Mutating an antibody Fv against ferrous iron transport protein A from Rhodospirillales

Target sequence: MVSNDLSGIAGESLFPLSTAVAGDRLVISALDAGKGLGRRLADLGLPIGTEIEVVHRQHGGRLVVARDASRVALGASMTRKIMVRRSNGAGTGETTE

Starting Fv, numbered sequentially along each chain: VH: EVQLQESGPSLVKPSQTLSLTCSVTGDSLYNDYFSWIRKFPGNKLEYMGYIDLRGDTYYHPSLKSRISITRDTSKNQHYLQLSSVTTEDTATYYCANLIRGYWGEGTLVTVSA VL: DIVLTQSPATLSVTPGDSVSLSCRASQSIRIHLHWYQQKSHESPRLLIKYIDMQASGIPSRFSGSGSGTDFTLSINSVETEDFGMYFCQQDYNGSSTFGGGTKLEIK

Structure prediction before any mutation:
């Protein structure tokens, strides 16, 4: 069952947070940066492993994300370096039809 | 900055196992994916596989029966083993962190009787 | 496997020309398309990631565009240091493949 192994773990693609859209539920998974960004994110309550929702996009690639009841505005330079994947819940992408 | 350096034998005989080491300096354990890529004579690049920070691996299907990628996080090293080599495995071998775009210098491995 | 087809195989240009290099994927790879430059006897150098995000330290004359299956690397006003091989690379769905390359050479 070689192909099935790829769809679960290795098939979850990382992408920059800067490309996410409002309503996306994401997990902060990696950083395209050194340790300094990791510390800044932890200070903002957004360490690697945190699940977030994109609340809305602002001009220039800025995003507002939510973690539980807290909202955090992230600048474009940060969102380009924060690598995310979609949450592994069945609700990703909505089941609308 | 991050530096990656491949090391290992430059000459391997057919049917033997090719073993290479990638040493990583100047980076943290949370640079997620370390990959092995090779460049054949004629400038063709072939992706071989990766290992992530959890130790999970992916191998290109054409190599799956012969390849093993492992790591030692305490040494910041990643390892490639390719068994049952033939002259068609002659290539320059690179380790890389493709998320950050860092590549090692590459090491030429010649498979010859 | 996802096949990346690069065209043309060779581009012969004069410094100062502007050029575009094509990469086509055999299926949609969403935004997971990256561009590398490789000069003789050097390691590949990341130029563009995720279609259009310029990598750190890369001159602004390099830009990327495209979506889904059709992608383009543009070099505005080629400089003598730009000659060499250019590869596209995808990392969608846990697999990664490279295109066959485009050689940019002096006319």
């Amino acid at each position: 069952m070689v192909s099935n192994d790829l769809s679960g773990i290795a098939g979850e693609s990382l992408f920059p947070l800067s490309t996410a859209v409002a309503g996306d539920r994401l997990v902060i998974s990696a950083l395209d940066a050194g340790k300094g960004l990791g510390r800044r994110l932890a200070d903002l309550g957004l360490p690697i492993g945190t699940e977030i929702e994109v609340v809305h996009r602002q001009h220039g690639g800025r995003l507002v994300v939510a973690r539980d009841a807290s909202r955090v505005a992230l600048g474009a330079s940060m969102t380009r370096k924060i690598m995310v994947r979609r949450s592994n819940g069945a609700g990703t992408g909505e089941t609308t039809e | 900055e991050v530096q990656l350096q491949e090391s290992g034998p430059s000459l391997v005989k057919p049917s033997q196992t090719l073993s290479l080491t990638c040493s990583v300096t100047g980076d943290s354990l949370y640079n997620d994916y370390f990959s092995w890529i090779r460049k054949f004579p004629g400038n063709k690049l072939e992706y071989m596989g990766y290992i992530d920070l959890r130790g999970d691996t992916y191998y290109h299907p054409s190599l799956k029966s012969r390849i093993s990628i492992t790591r030692d996080t305490s040494k910041n090293q990643h390892y490639l083993q390719l068994s049952s080599v033939t002259t068609e495995d002659t290539a320059t071998y690179y380790c890389a962190n493709l998320i950050r775009g860092y590549w090692g210098e590459g090491t030429l491995v010649t498979v010859s009787a | 496997d996802i096949v990346l087809t690069q065209s043309p195989a060779t581009l012969s240009v004069t410094p100062g020309d502007s050029v575009s290099l094509s990469c086509r994927a055999s299926q949609s790879i969403r935004i997971h398309l990256h561009w590398y430059q490789q000069k003789s006897h050097e390691s590949p150098r990341l130029l563009i990631k995720y279609i259009d995000m310029q990598a750190s330290g890369i001159p602004s004359r390099f830009s990327g565009s495209g979506s889904g299956t059709d992608f383009t690397l543009s070099i505005n006003s080629v400089e003598t240091e730009d000659f060499g091989m250019y590869f596209c690379q995808q990392d969608y769905n846990g697999s990664s493949t490279f295109g066959g390359g485009t050689k940019l050479e002096i006319k």

All structures and outcomes here are model predictions, not experimental results.

1. Light S96K, in CDR-L3, is predicted to stabilize the complex. Neither serine nor lysine holds a lasting contact, so the effect is probably indirect. The pose shifts, bringing heavy Tyr30 against target Lys35, heavy Ile99 against target Asp32 and light Tyr50 against target Leu14. This mutant becomes the baseline.

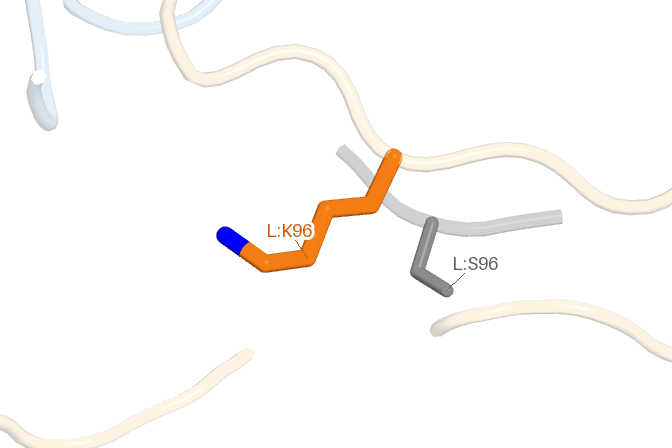
Light S96K, with no target residue near enough to draw; close-ups show old side chains in gray, new ones in orange and target residues in blue. These views use one predicted model apiece and draw its polar contacts as dashes; the text counts only contacts that most of the models share.

2. With light N93T, predicted affinity is higher. This CDR-L3 position trades a backbone hydrogen bond to target Ser13 for packing against target Gly11. The Fv resettles, and target Glu12 gains a salt bridge from light Arg30 and a hydrogen bond from light His32. These plausibly outweigh the contacts lost by heavy Tyr30, Tyr33 and Ile99. Thr93 is carried forward.

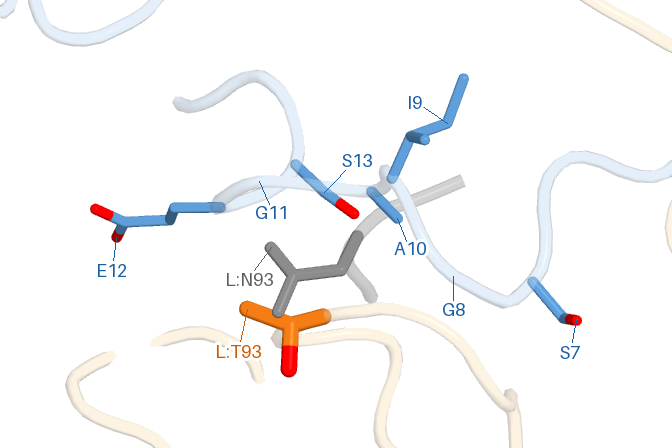
Light N93T beside target Ser7 through Ser13.

3. Heavy Y30W, heavy T57S and light Y92H are together predicted to be harmful. Light Tyr92 lay against target Glu12 and hydrogen-bonded to target Ser13, whereas histidine only grazes Ser13. Heavy Ser57 loses threonine's backbone bond with target Leu6, and heavy Trp30 remains peripheral. In the altered pose, light Arg30 and His32 also release Glu12. The mutations cannot be judged separately, and none is kept.

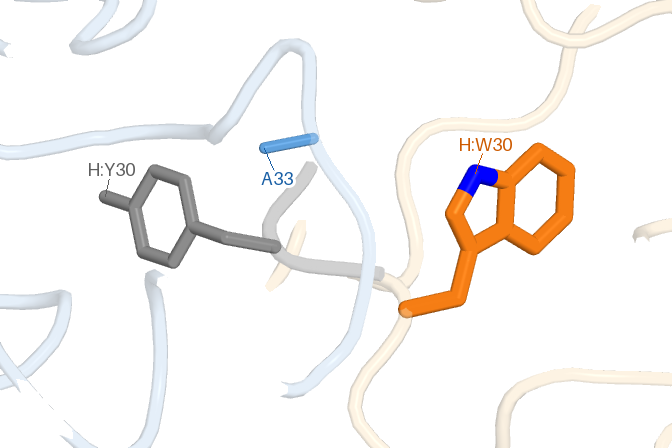
Heavy Y30W near target Ala33, with the old binder overlaid on the new pose.

4. For heavy Y50N, heavy Y59D and light Y92D, the predicted effect is negative. The two CDR-H2 tyrosines lose only marginal contacts. Light Asp92 keeps a backbone bond to target Ser13 but no longer lies against target Glu12, whose charge an aspartate could repel. The pose moves, and light Arg30 and His32 again lose Glu12. The baseline stands.

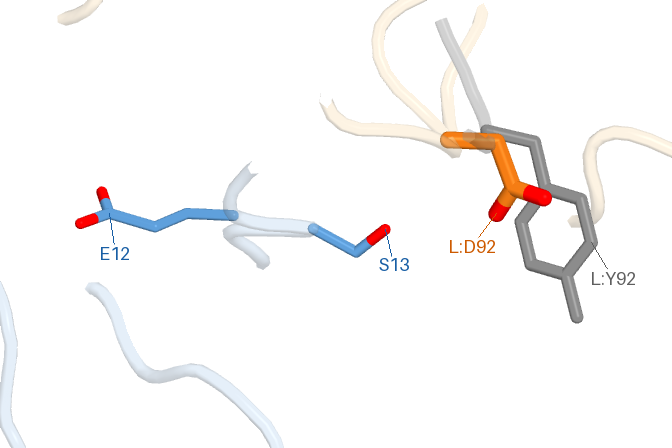
Light Y92D beside target Glu12 and Ser13.

5. Combining heavy F34Q with light G94Y is predicted to be helpful. Heavy position 34 has no persistent contact before or after. In CDR-L3, tyrosine reaches target Ile9, offering a nonpolar surface that glycine lacks. The pose also shifts, setting heavy Ile99 against target Asp32 and heavy Arg100 against target Ala33. Either mutation could be responsible, and both enter the baseline.

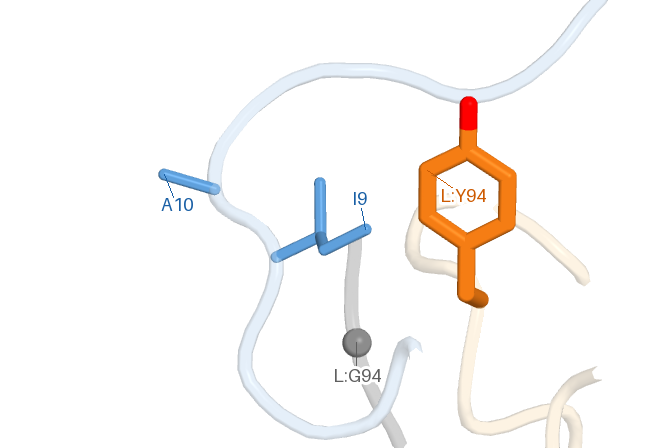
Light G94Y next to target Ile9 and Ala10.

6. Light R30H is predicted to destabilize the complex severely. The CDR-L1 arginine formed a salt bridge with target Glu12, despite lying near the positive target Arg86. Histidine, shorter and mostly neutral, keeps no regular contact, and heavy Arg100 also slips off target Asp32 and Ala33. Arginine's long, charged side chain appears to anchor this edge, and it stays.

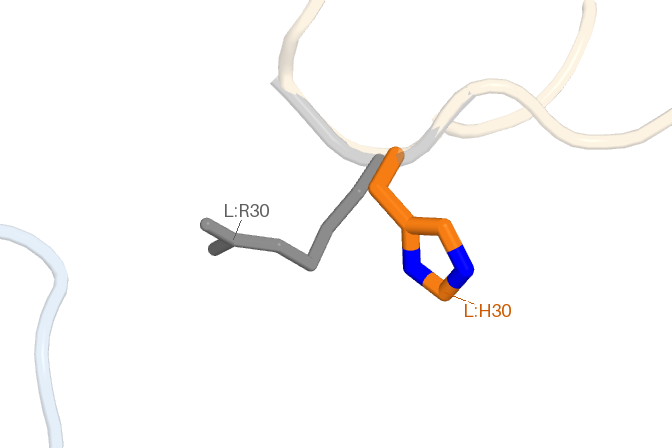
Light R30H, with the old binder overlaid on the new pose and no target residue within drawing range.

7. Heavy N31F with heavy D56N leaves predicted affinity about the same. Asn31 only brushed target Ala30 and Leu31, as Asp56 did target Val2 and Leu6, and neither replacement engages the target. Gains by light Ile31, His32 and Thr93 may offset losses by heavy Ile99 and Arg100. The pair is not adopted.

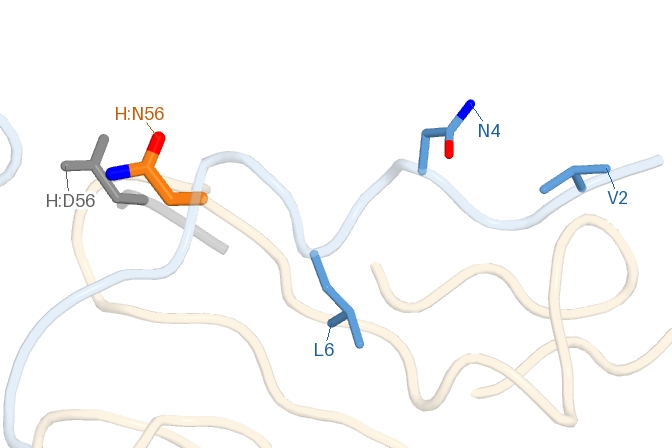
Heavy D56N near target Val2, Asn4 and Leu6.

8. Predicted affinity is lower with heavy D27Y, light Y92F and light Y94L. Light Phe92 preserves the contacts with target Glu12 and Ser13, so these do not seem to need the hydroxyl. Light Leu94, however, loses target Ile9, and heavy Tyr27 loses aspartate's faint touch on target Gly34 and Lys35. CDR-H3 also leaves target Asp32 and Ala33 as the pose changes. The cause is not isolated, and the baseline is unchanged.

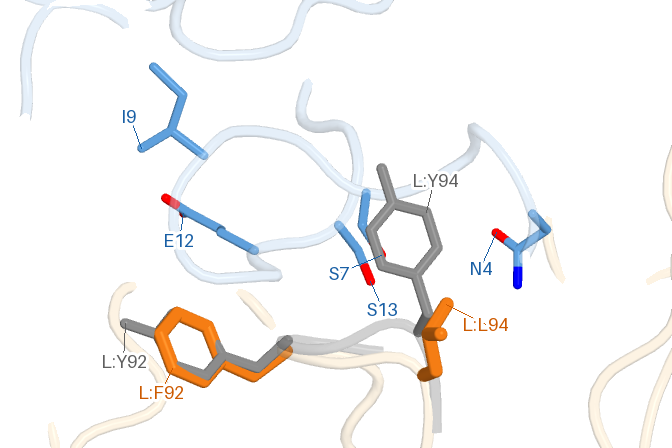
Light Y92F and Y94L with target Ser7, Ile9, Glu12 and Ser13.

9. Heavy D27E plus light R30F is predicted to be very harmful. The mutant cannot be placed reliably on the target, so its contacts are unknown. Phenylalanine cannot form arginine's salt bridge with target Glu12, which makes it the likelier cause in light of mutant 6, though heavy Glu27 may contribute. Both are dropped.

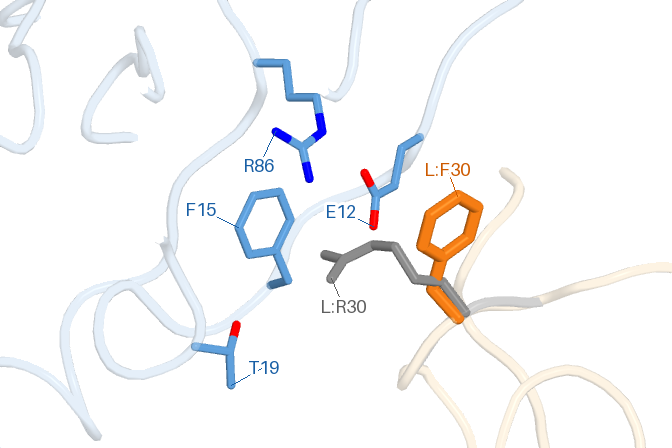
Light R30F overlaid on the earlier design's pose, near target Glu12, Phe15, Thr19 and Arg86.

10. Heavy D56S is predicted to be harmless. Serine rests against target Leu6, which aspartate only skimmed, but the closer contact brings no clear benefit. This CDR-H2 position looks tolerant. The baseline retains Asp56.

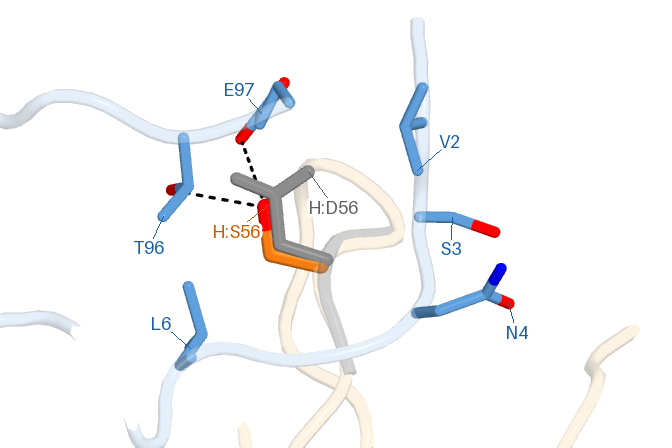
Heavy D56S near target Val2, Ser3, Asn4 and Leu6.

11. The predicted effect of heavy N31Y, light Y50V and light T93V is strongly negative. No trustworthy binding pose emerges. Heavy Asn31 and light Thr93 had only glancing contacts, but light Tyr50, in CDR-L2, hydrogen-bonded to the backbone of target Leu14 and packed against target Phe15, Pro16 and Met83. Valine lacks both the hydroxyl and the broad ring, making it the main suspect. All three are discarded.

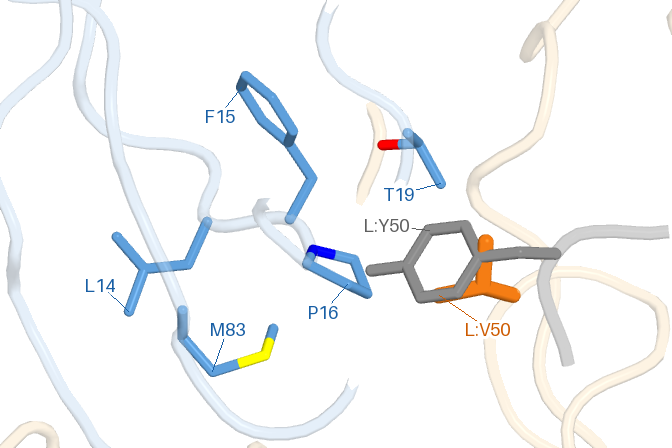
Light Y50V with target Leu14, Phe15, Pro16, Thr19 and Met83.

12. With light Y50R alone, predicted affinity is much lower. Arginine keeps target Pro16 but loses the Leu14 hydrogen bond and the packing with Phe15 and Met83. Light Ile31 also parts from target Thr19, and light Met53 from target Pro16 and Arg80. A flexible, charged side chain seems a poor substitute for a ring on this nonpolar patch. Tyr50 remains.

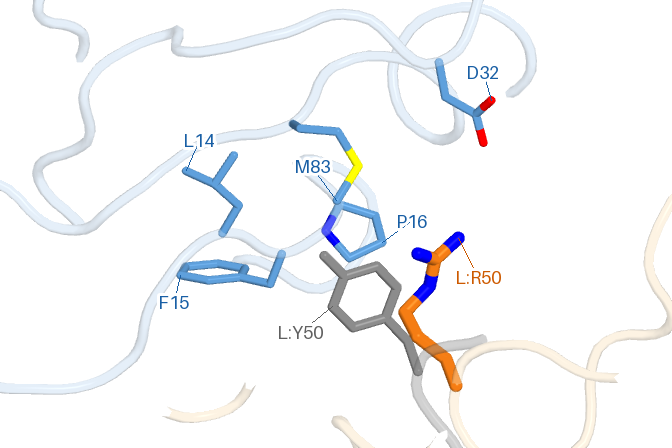
Light Y50R with target Leu14, Phe15, Pro16, Asp32 and Met83.

13. Light D91S has an essentially neutral predicted effect. Both residues bond to target Ser13 through their own backbone, which probably explains why the side chain matters little. The mutation is not carried forward.

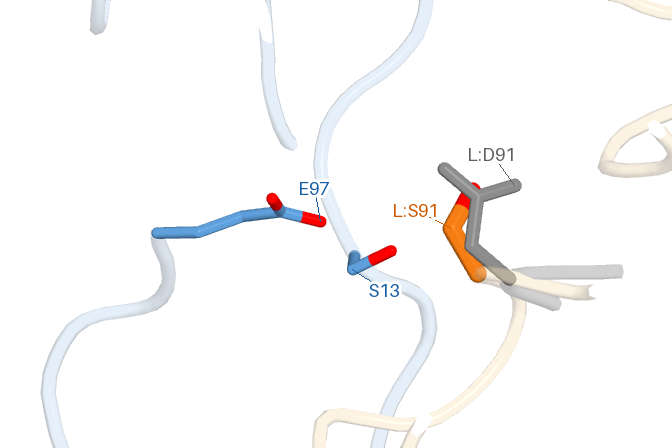
Light D91S near target Ser13 and Glu97.

14. Heavy Y33L, L53Y and D56K are jointly predicted to stabilize the complex. In CDR-H2, Leu53 had no lasting contact, whereas tyrosine lies against target Ser29, Ile48 and Gly49 and hydrogen-bonds to target Arg85. Leu33 gives up most of tyrosine's contact with target Leu14 and Ala30, and Lys56 stays marginal. In the new pose, heavy Leu29 meets target Leu31 and Lys35 and heavy Ile99 meets target Met83, though heavy Arg100 loses its salt bridge with target Asp32. Tyr53 is a plausible contributor but is not tested alone. All three join the baseline.

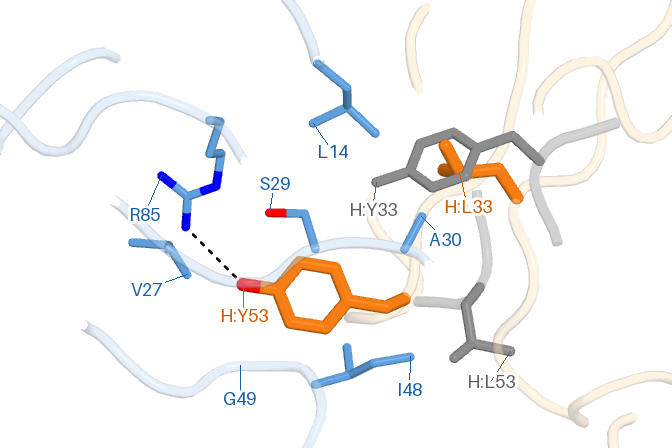
Heavy L53Y and Y33L with target Leu14, Ser29, Ala30, Ile48, Gly49 and Arg85.

15. Heavy K56R, light R30K and light Y94D are predicted to destabilize the complex greatly. Light Lys30 keeps the salt bridge with target Glu12 but loses arginine's packing there. Heavy Arg56 reaches target Asn4 and Leu6 but puts positive charge near target Arg85, which loses its bond with heavy Tyr53. Light Tyr94 no longer had a regular contact, and aspartate only grazes target Ser13. Any of the three may contribute, but the salt bridge alone is evidently not enough. The baseline holds.

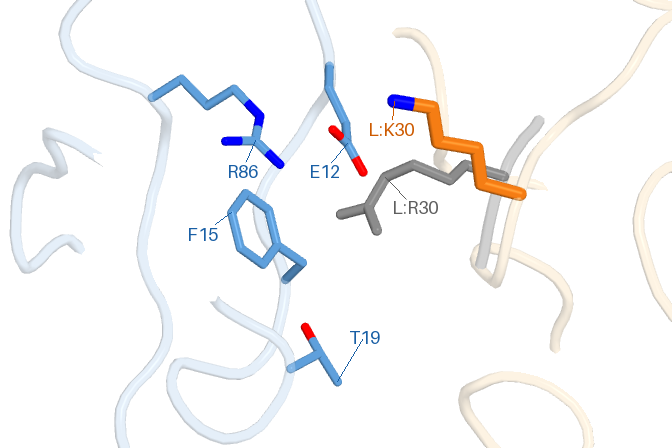
Light R30K near target Glu12, Phe15, Thr19 and Arg86.

The best design is mutant 14, carrying heavy Y33L, F34Q, L53Y and D56K and light N93T, G94Y and S96K. Its interface is confidently modelled, and its predicted affinity is much higher than that of the starting Fv.

Final Fv: VH: EVQLQESGPSLVKPSQTLSLTCSVTGDSLYNDLQSWIRKFPGNKLEYMGYIDYRGKTYYHPSLKSRISITRDTSKNQHYLQLSSVTTEDTATYYCANLIRGYWGEGTLVTVSA VL: DIVLTQSPATLSVTPGDSVSLSCRASQSIRIHLHWYQQKSHESPRLLIKYIDMQASGIPSRFSGSGSGTDFTLSINSVETEDFGMYFCQQDYTYSKTFGGGTKLEIK

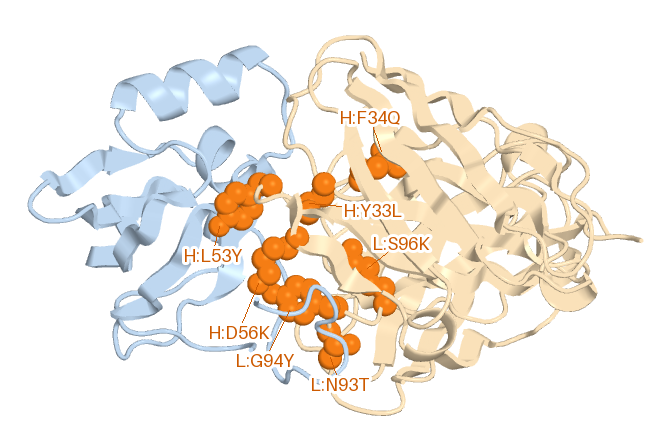
The final complex, with the target in pale blue, the binder in pale orange and side chains that differ from the start as orange spheres.

The predictions favor a binder that grips the target loop from Glu12 to Pro16. The clearest preferences are for tyrosine at light 50, covering target Phe15, Pro16 and Met83 while bonding to the Leu14 backbone, and arginine at light 30, pairing with and lying against target Glu12. Light His32 and a six-membered aromatic ring at light 92 appear to support that grip, while light Lys49 forms a salt bridge with target Asp32.

On the heavy chain, the favored design has tyrosine at 53 reaching target Ile48 and Arg85, with Leu29, Ile99 and Arg100 packing along the target stretch from Leu31 to Lys35. Light 91 accepts serine, and heavy 56 tolerates small polar residues. The predictions argue against replacing light Tyr50 or Arg30 and, less firmly, against histidine or aspartate at light 92 and arginine at heavy 56, close to target Arg85.